# Designing a nanobody against a trigger factor domain protein

The target is the trigger factor C-terminal domain-containing protein from Candidatus Moranbacteria.

Target sequence: MALDQEALKKELIEAFHLEDVPEDKQEMLLAKIGESLMKRIFLETMEKMGDDGVKEYEALLEKEPTQETIEVFLESKIPGYNIFIRGVVTKFKEEMVEGAK

Starting nanobody, numbered sequentially along the chain: EVQVVESGGGLVQPGGSLRLSCAASGFSSFMFIASVGWYRQAPGNQHERVAIIFGSGSTKYPDSVKGRFTISRDNAKNTGYLQMNSLKSEDTAVYYCATLRVDLLFRLYEYWGQGTQVTVSS

Folding the sequences together gives this model.
Amino acid sequence: MALDQEALKKELIEAFHLEDVPEDKQEMLLAKIGESLMKRIFLETMEKMGDDGVKEYEALLEKEPTQETIEVFLESKIPGYNIFIRGVVTKFKEEMVEGAK
Amino acid sequence: EVQVVESGGGLVQPGGSLRLSCAASGFSSFMFIASVGWYRQAPGNQHERVAIIFGSGSTKYPDSVKGRFTISRDNAKNTGYLQMNSLKSEDTAVYYCATLRVDLLFRLYEYWGQGTQVTVSS
């Protein structure tokens, strides 16, 4: 996965034109945007895996998985998962900017 | 900075009810909740999971508590709940809340509270 949290924050600041917003308000807005983005990523991932895939994911979580086990599972269900995530982020940015017009 | 705190334990008679709360704070907005679980441990025993709720909203319970315990979440308050009805002496234990979170890379982070005592005694 190529995303890190600080790079994503900068990307969102640029996309939503927050550069000139006071720092405390910028942090509050980023928290709201981050929460929405994470919800979108989760829902899109679950939808892509389908009902059976979600059941398998939940069964995996019950077995105290390692990080490697989760990564292997996600890749098996969604080949090229990091590309998929990048696509979700791009679509989210476009929809949120479009809605703000 | 991350805190998970249980509350609502206490002494109750058999057949009684208790509602446990699990307040979580200090998490990054770039994390998602994969699951919230309630676990219990009586002296000399291993941890037993008594309820789990997943990010999807689906829930699971072991037979020992099914029909008597109900797990729920209030996302706006970042708080989980365990409603325990028809309590029995064998439910006496320290109850722990545990949350499993994921970041953007689906890295897993497990956080536990310190526990709250539930005692069912006549």

All structures and binding effects here are computed, not measured.

## 1. Phe30Ser/Leu100Val/Leu108Val

The starting nanobody is our first template, the best design so far. Its Phe30, in CDR1, nestles among target Gln5, Leu8, Lys9, Leu12 and Gly34. In CDR3, Leu100 grazes target Leu61, while Leu108 rests on Pro65 and Ile70.

With these swaps, the target is predicted to find the nanobody a looser partner. No reliable binding pose emerges. All three side chains shrink, so lost hydrophobic packing is a plausible cause.

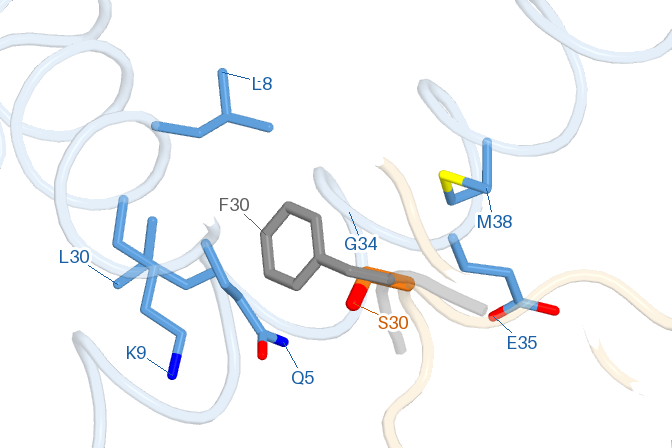
Phe30Ser overlaid on the template's pose, with the old side chain gray, the new one orange, and target residues including Gln5, Leu8 and Lys9 blue. Only one of the repeated predictions is pictured each time, with dashes for its possible hydrogen bonds; a bond that most other predictions lack is treated as absent in the text.

## 2. Ser28Val/Ser29Arg/Arg107Lys

In CDR1, Ser28 hydrogen-bonds to target Gln5, and Ser29 meets target Ala31 and the Glu35 backbone. CDR3's Arg107 leans on target Gln67.

Predicted affinity stays about level, and the template is kept. Val28 has no lasting contact, while Arg29 and Lys107 only brush target Gln5 and Gln67, respectively. The original contacts seem dispensable, though a new one between binder Phe106 and target Glu71 may compensate.

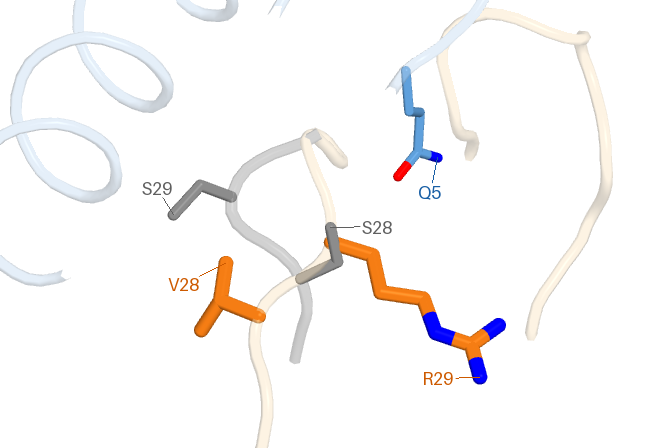
Ser28Val and Ser29Arg near target Gln5, with the old binder overlaid on the new pose.

## 3. Phe106Met

CDR3's Phe106 lies against target Leu74 and Tyr81, and its backbone hydrogen-bonds to Gln67.

The prediction is that this swap leaves binding essentially unchanged, so it is not adopted. Methionine keeps the same contacts, suggesting that a flexible hydrophobic chain can replace the ring in this template.

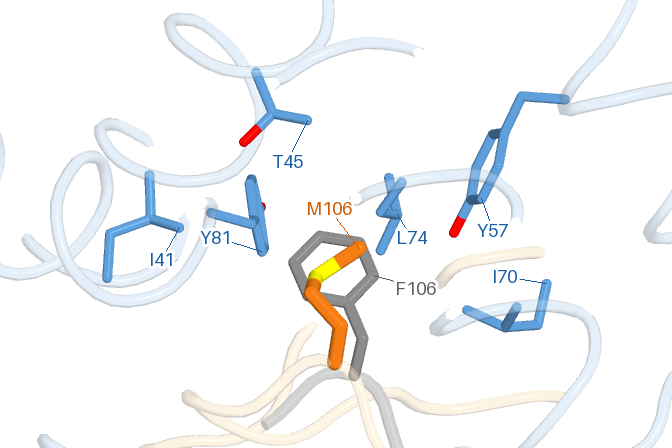
Phe106Met among target residues including Ile70, Leu74 and Tyr81.

## 4. Leu105Tyr

Next door, binder Leu105 engages target Gln67 through a backbone hydrogen bond.

With tyrosine here, the target is expected to hold the nanobody about as tightly as before, and the template stands. The ring reaches target Ala2, Leu3, Tyr81, Asn82 and Ile85, and Tyr105 hydrogen-bonds to the Leu3 backbone. The contacts do not explain why this brings no gain.

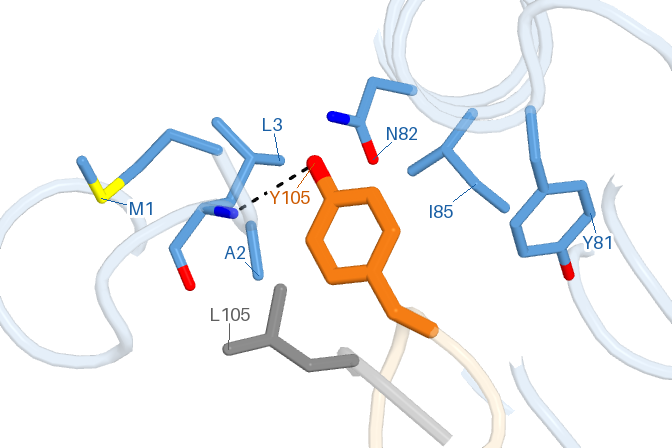
Leu105Tyr beside target Ala2, Leu3, Tyr81, Asn82 and Ile85.

## 5. Ser58Tyr

The nanobody's Ser58, in CDR2, hydrogen-bonds to the target's Glu58.

For this variant, computed affinity falls relative to the template. Its placement on the target is uncertain, but the ring may be too bulky for a site where a short side chain reaches the carboxylate.

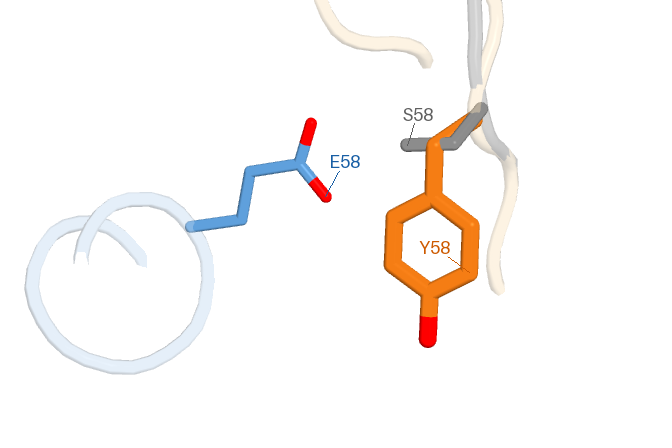
Ser58Tyr near target Glu58, with the variant overlaid on the template's pose.

## 6. Met31Trp/Leu100Trp

CDR1's Met31 only skims target Met38, as CDR3's Leu100 does target Leu61.

The forecast is that these swaps weaken binding. The complex settles into no convincing arrangement. A light contact need not mean spare room, and either tryptophan could crowd the interface.

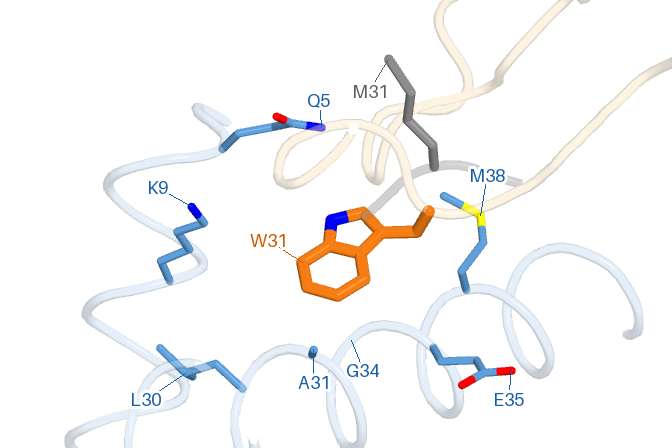
Met31Trp with target residues including Ala31, Gly34, Glu35 and Met38.

## 7. Phe54Glu/Ser56Lys/Leu104Ile

In CDR2, Phe54 covers Glu58, Leu61 and Glu62 on a target helix, and Ser56 hydrogen-bonds to that same Glu58. CDR3's Leu104 touches target Leu8 and Met38.

Build in these swaps and the modelled nanobody becomes a looser partner, without a trustworthy pose. Placing Glu54 beside two target glutamates probably causes repulsion, although the other swaps could share the blame.

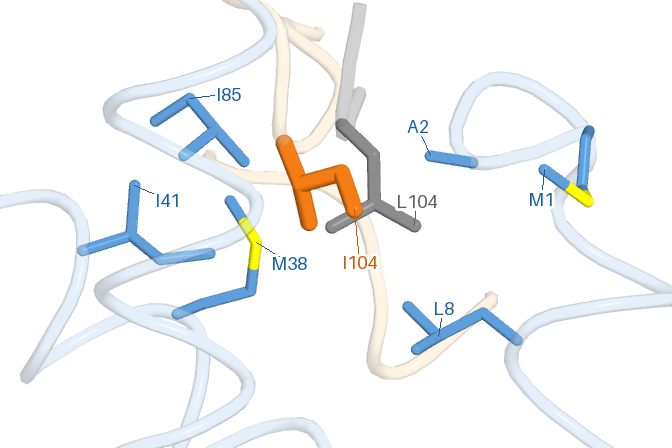
Leu104Ile amid target residues including Leu8, Met38 and Ile41.

## 8. Phe54Tyr/Leu108Tyr

Binder Phe54 sits on the target's acidic helix around Leu61. Binder Leu108 contacts target Pro65 and Ile70 and makes a backbone hydrogen bond to Gln67.

Predicted affinity drops, and the pose is too uncertain to read contacts from. Both swaps add bulk and a hydroxyl, which one or both sites may struggle to accommodate.

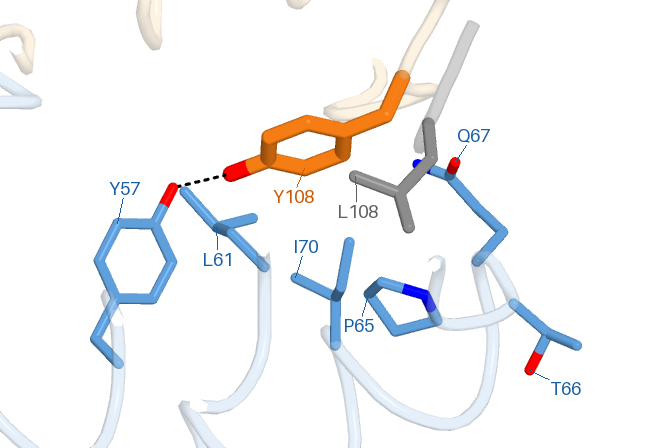
Leu108Tyr near target Leu61, Pro65, Gln67 and Ile70.

## 9. Ser56Asp/Val102Asn

Binder Ser56 hydrogen-bonds to target Glu58, while CDR3's Val102 lightly touches target Met38 and Tyr57.

This pair is expected to weaken binding, and again no dependable pose results. Aspartate may repel Glu58, and asparagine may put a polar group in greasy surroundings.

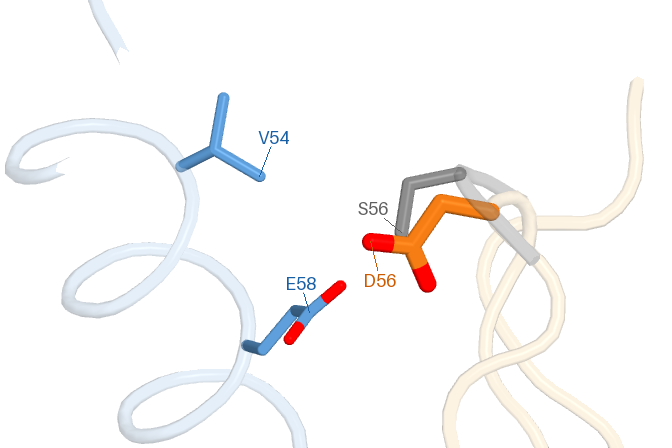
Ser56Asp beside target Val54 and Glu58.

## 10. Leu104Val

Binder Leu104 rests against Leu8 and Met38, both in target helices.

With valine here, the target is predicted to find a far tighter partner, and this variant becomes the template. Val104 keeps both contacts and adds target Ile41. The shorter side chain probably lets CDR3 seat more snugly against the hydrophobic surface. Variant 7 cannot tell us whether isoleucine would do likewise, since it also altered CDR2.

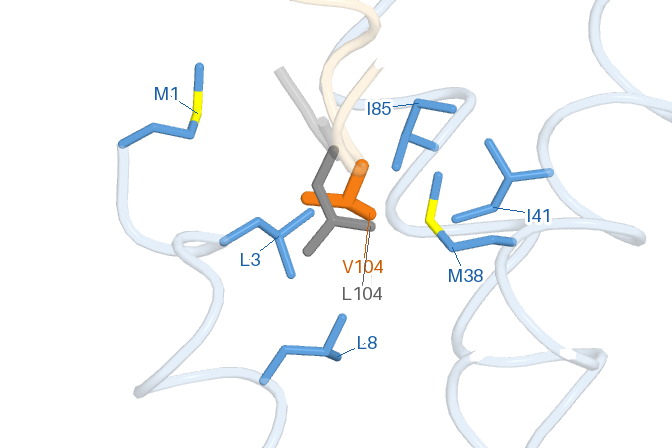
Leu104Val among target residues including Leu8, Met38 and Ile41.

## 11. Phe54Tyr/Lys60Ser

Back in CDR2, Phe54 lies across target Glu58, Leu61 and Glu62, and binder Lys60 forms a salt bridge with Glu62.

Modelled affinity falls relative to the new template. Tyr54 keeps the packing and gains a hydrogen bond to Glu62, but Ser60 hardly reaches that residue, and binder Leu108 loses target Pro65. The new bond may not repay those losses.

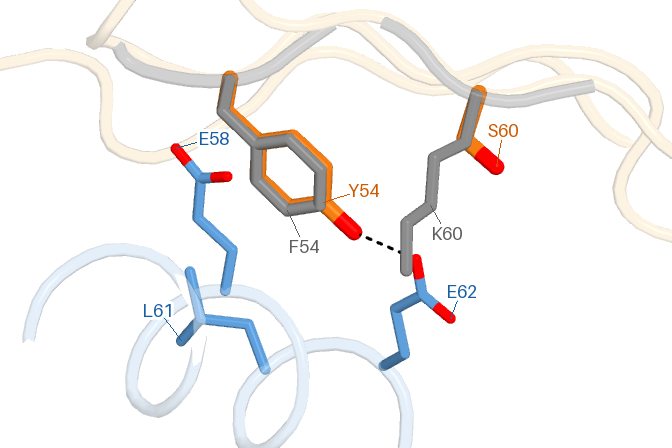
Phe54Tyr and Lys60Ser facing target Glu58, Leu61 and Glu62.

## 12. Ala34Ile

CDR1's Ala34 sits just within reach of target Phe42, Tyr57 and Leu61.

The prediction is that this swap weakens binding. Isoleucine packs against all three, so the contacts alone do not explain the loss. Perhaps its bulk keeps neighboring residues from seating well.

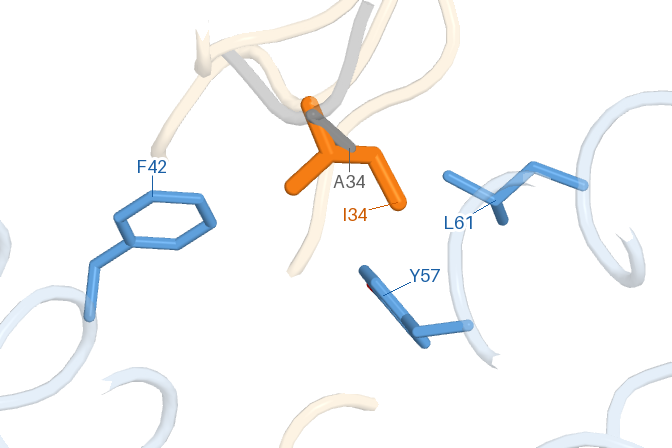
Ala34Ile against target Phe42, Tyr57 and Leu61.

## 13. Phe32Leu/Glu110Arg

CDR1's Phe32 contacts target Met38, Lys39 and Phe42, whereas CDR3's Glu110 has no consistent partner.

Engineered together, these swaps give the target a tighter predicted partner, and both join the template. Leu32 retains Met38 and Phe42, Arg110 reaches target Glu64, and binder Leu105 picks up target Ile85. Reversing a negative charge near Glu64 plausibly helps, but neither swap is tested alone.

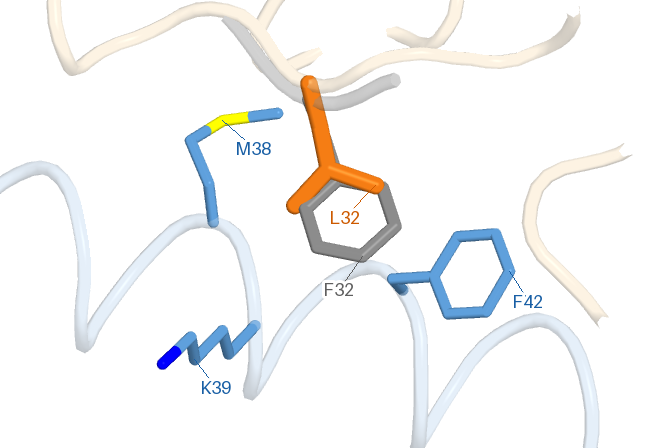
Phe32Leu beside target Met38, Lys39 and Phe42.

## 14. Ile52His/Phe54Leu/Leu100Arg

CDR2's Ile52 makes no stable contact. Binder Phe54 spans target Glu58, Leu61 and Glu62, and binder Leu100 now packs against Leu61.

Computed affinity rises, and all three swaps are carried forward. His52 hydrogen-bonds to target Glu62, Leu54 keeps Glu58 and Leu61, and Arg100 hydrogen-bonds to the target's Pro65 backbone. In the nanobody framework, Tyr39 now touches target Glu64 and Arg49 forms a salt bridge with it.

Binder Ser58 loses its hydrogen bond and Lys60 its salt bridge. On balance, the rearranged polar network appears to suit this acidic stretch better.

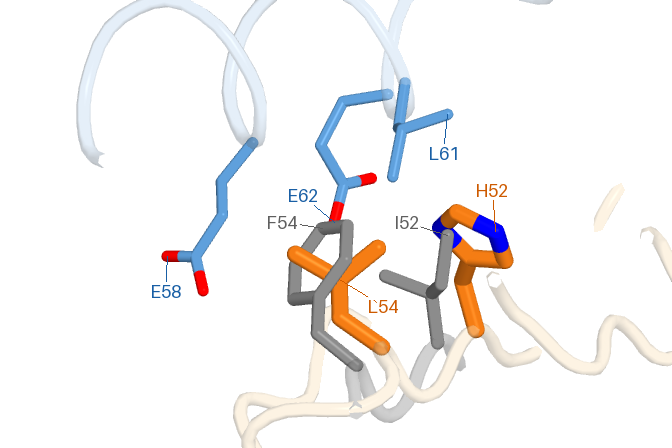
Ile52His and Phe54Leu facing target Glu58, Leu61 and Glu62.

## 15. Ile33Tyr/Ala34Ile/Phe106Met

In CDR1, Ile33 has no regular contact and Ala34 grazes target Tyr57 and Leu61. Binder Phe106 by now occupies a pocket of target Ile41, Phe42, Thr45, Met46, Tyr57, Leu74 and Tyr81.

These swaps are expected to weaken binding greatly. Tyr33 remains unengaged, Ile34 presses on target Phe42 and Leu61, and Met106 retains only Phe42, Leu74 and Tyr81. Methionine, tolerated in variant 3, probably underfills the pocket the ring now reaches. Ala34Ile was unfavorable alone, however, and may contribute.

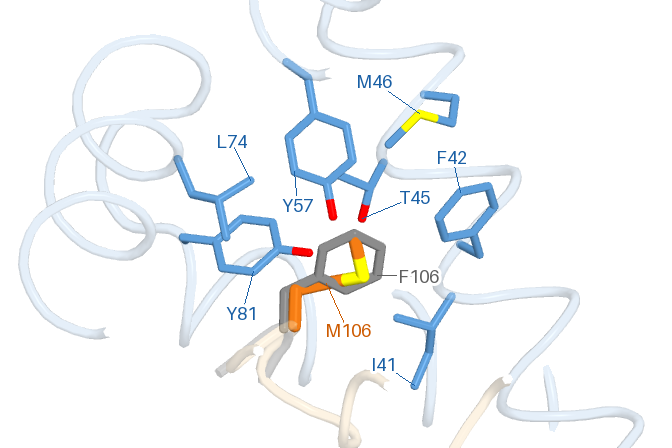
Phe106Met among target Ile41, Phe42, Thr45, Met46, Tyr57, Leu74 and Tyr81.

## 16. Val104Leu/Phe106Met

Binder Val104 touches target Leu8, Met38 and Ile41, beside the pocket holding binder Phe106.

Predicted affinity falls sharply, so the template stays. Leu104 gains target Leu3 and Gln5 but loses Ile41, while Met106 again gives up Ile41, Thr45, Met46 and Tyr57. Valine and phenylalanine may work together to seat CDR3, though undoing Leu104Val could explain much of the drop by itself.

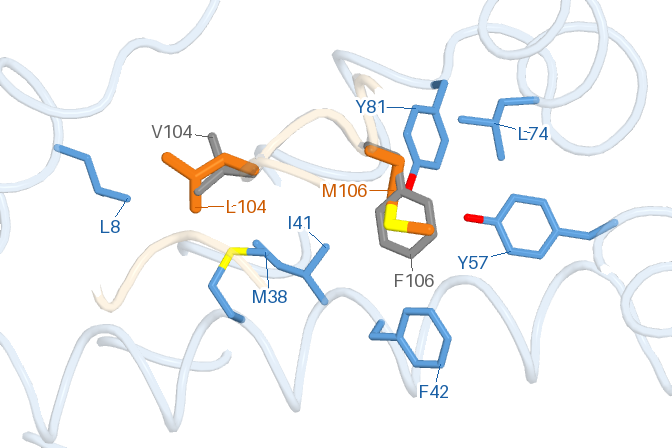
Val104Leu and Phe106Met with target residues including Leu8, Met38, Ile41, Phe42 and Tyr81.

## What the predictions favor

The best design is variant 14, predicted to bind far better than the start. It carries Phe32Leu/Ile52His/Phe54Leu/Leu100Arg/Leu104Val/Glu110Arg.

Final sequence: EVQVVESGGGLVQPGGSLRLSCAASGFSSFMLIASVGWYRQAPGNQHERVAHILGSGSTKYPDSVKGRFTISRDNAKNTGYLQMNSLKSEDTAVYYCATRRVDVLFRLYRYWGQGTQVTVSS

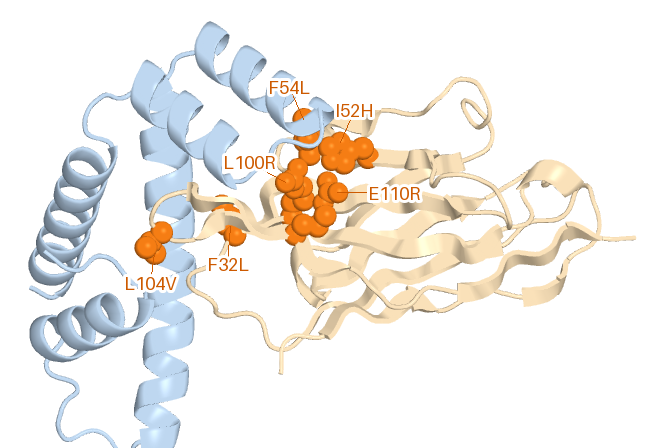
The final complex, with the target pale blue, the nanobody pale orange, and side chains that differ from the start as orange spheres.

The predictions favor well-fitted hydrophobic side chains against the target's helices. The clearest case is a compact valine at binder position 104, alongside a pocket-filling phenylalanine at 106 and leucines at 105 and 108. CDR1's Phe30 and Leu32 extend this nonpolar surface.

Along the target's acidic stretch, from Glu58 to Pro65, they favor hydrogen-bond donors and positive charge. The nanobody supplies these through Tyr39, Arg49, His52, Ser56, Arg100 and Arg110, with Leu54 covering target Leu61.

They disfavor extra bulk at binder positions 34 and 58. Less certainly, because the swaps came in groups, they also argue against acidic residues at 54 or 56, smaller side chains at 30 or 108, and replacing the ring at 106 once it fills its pocket.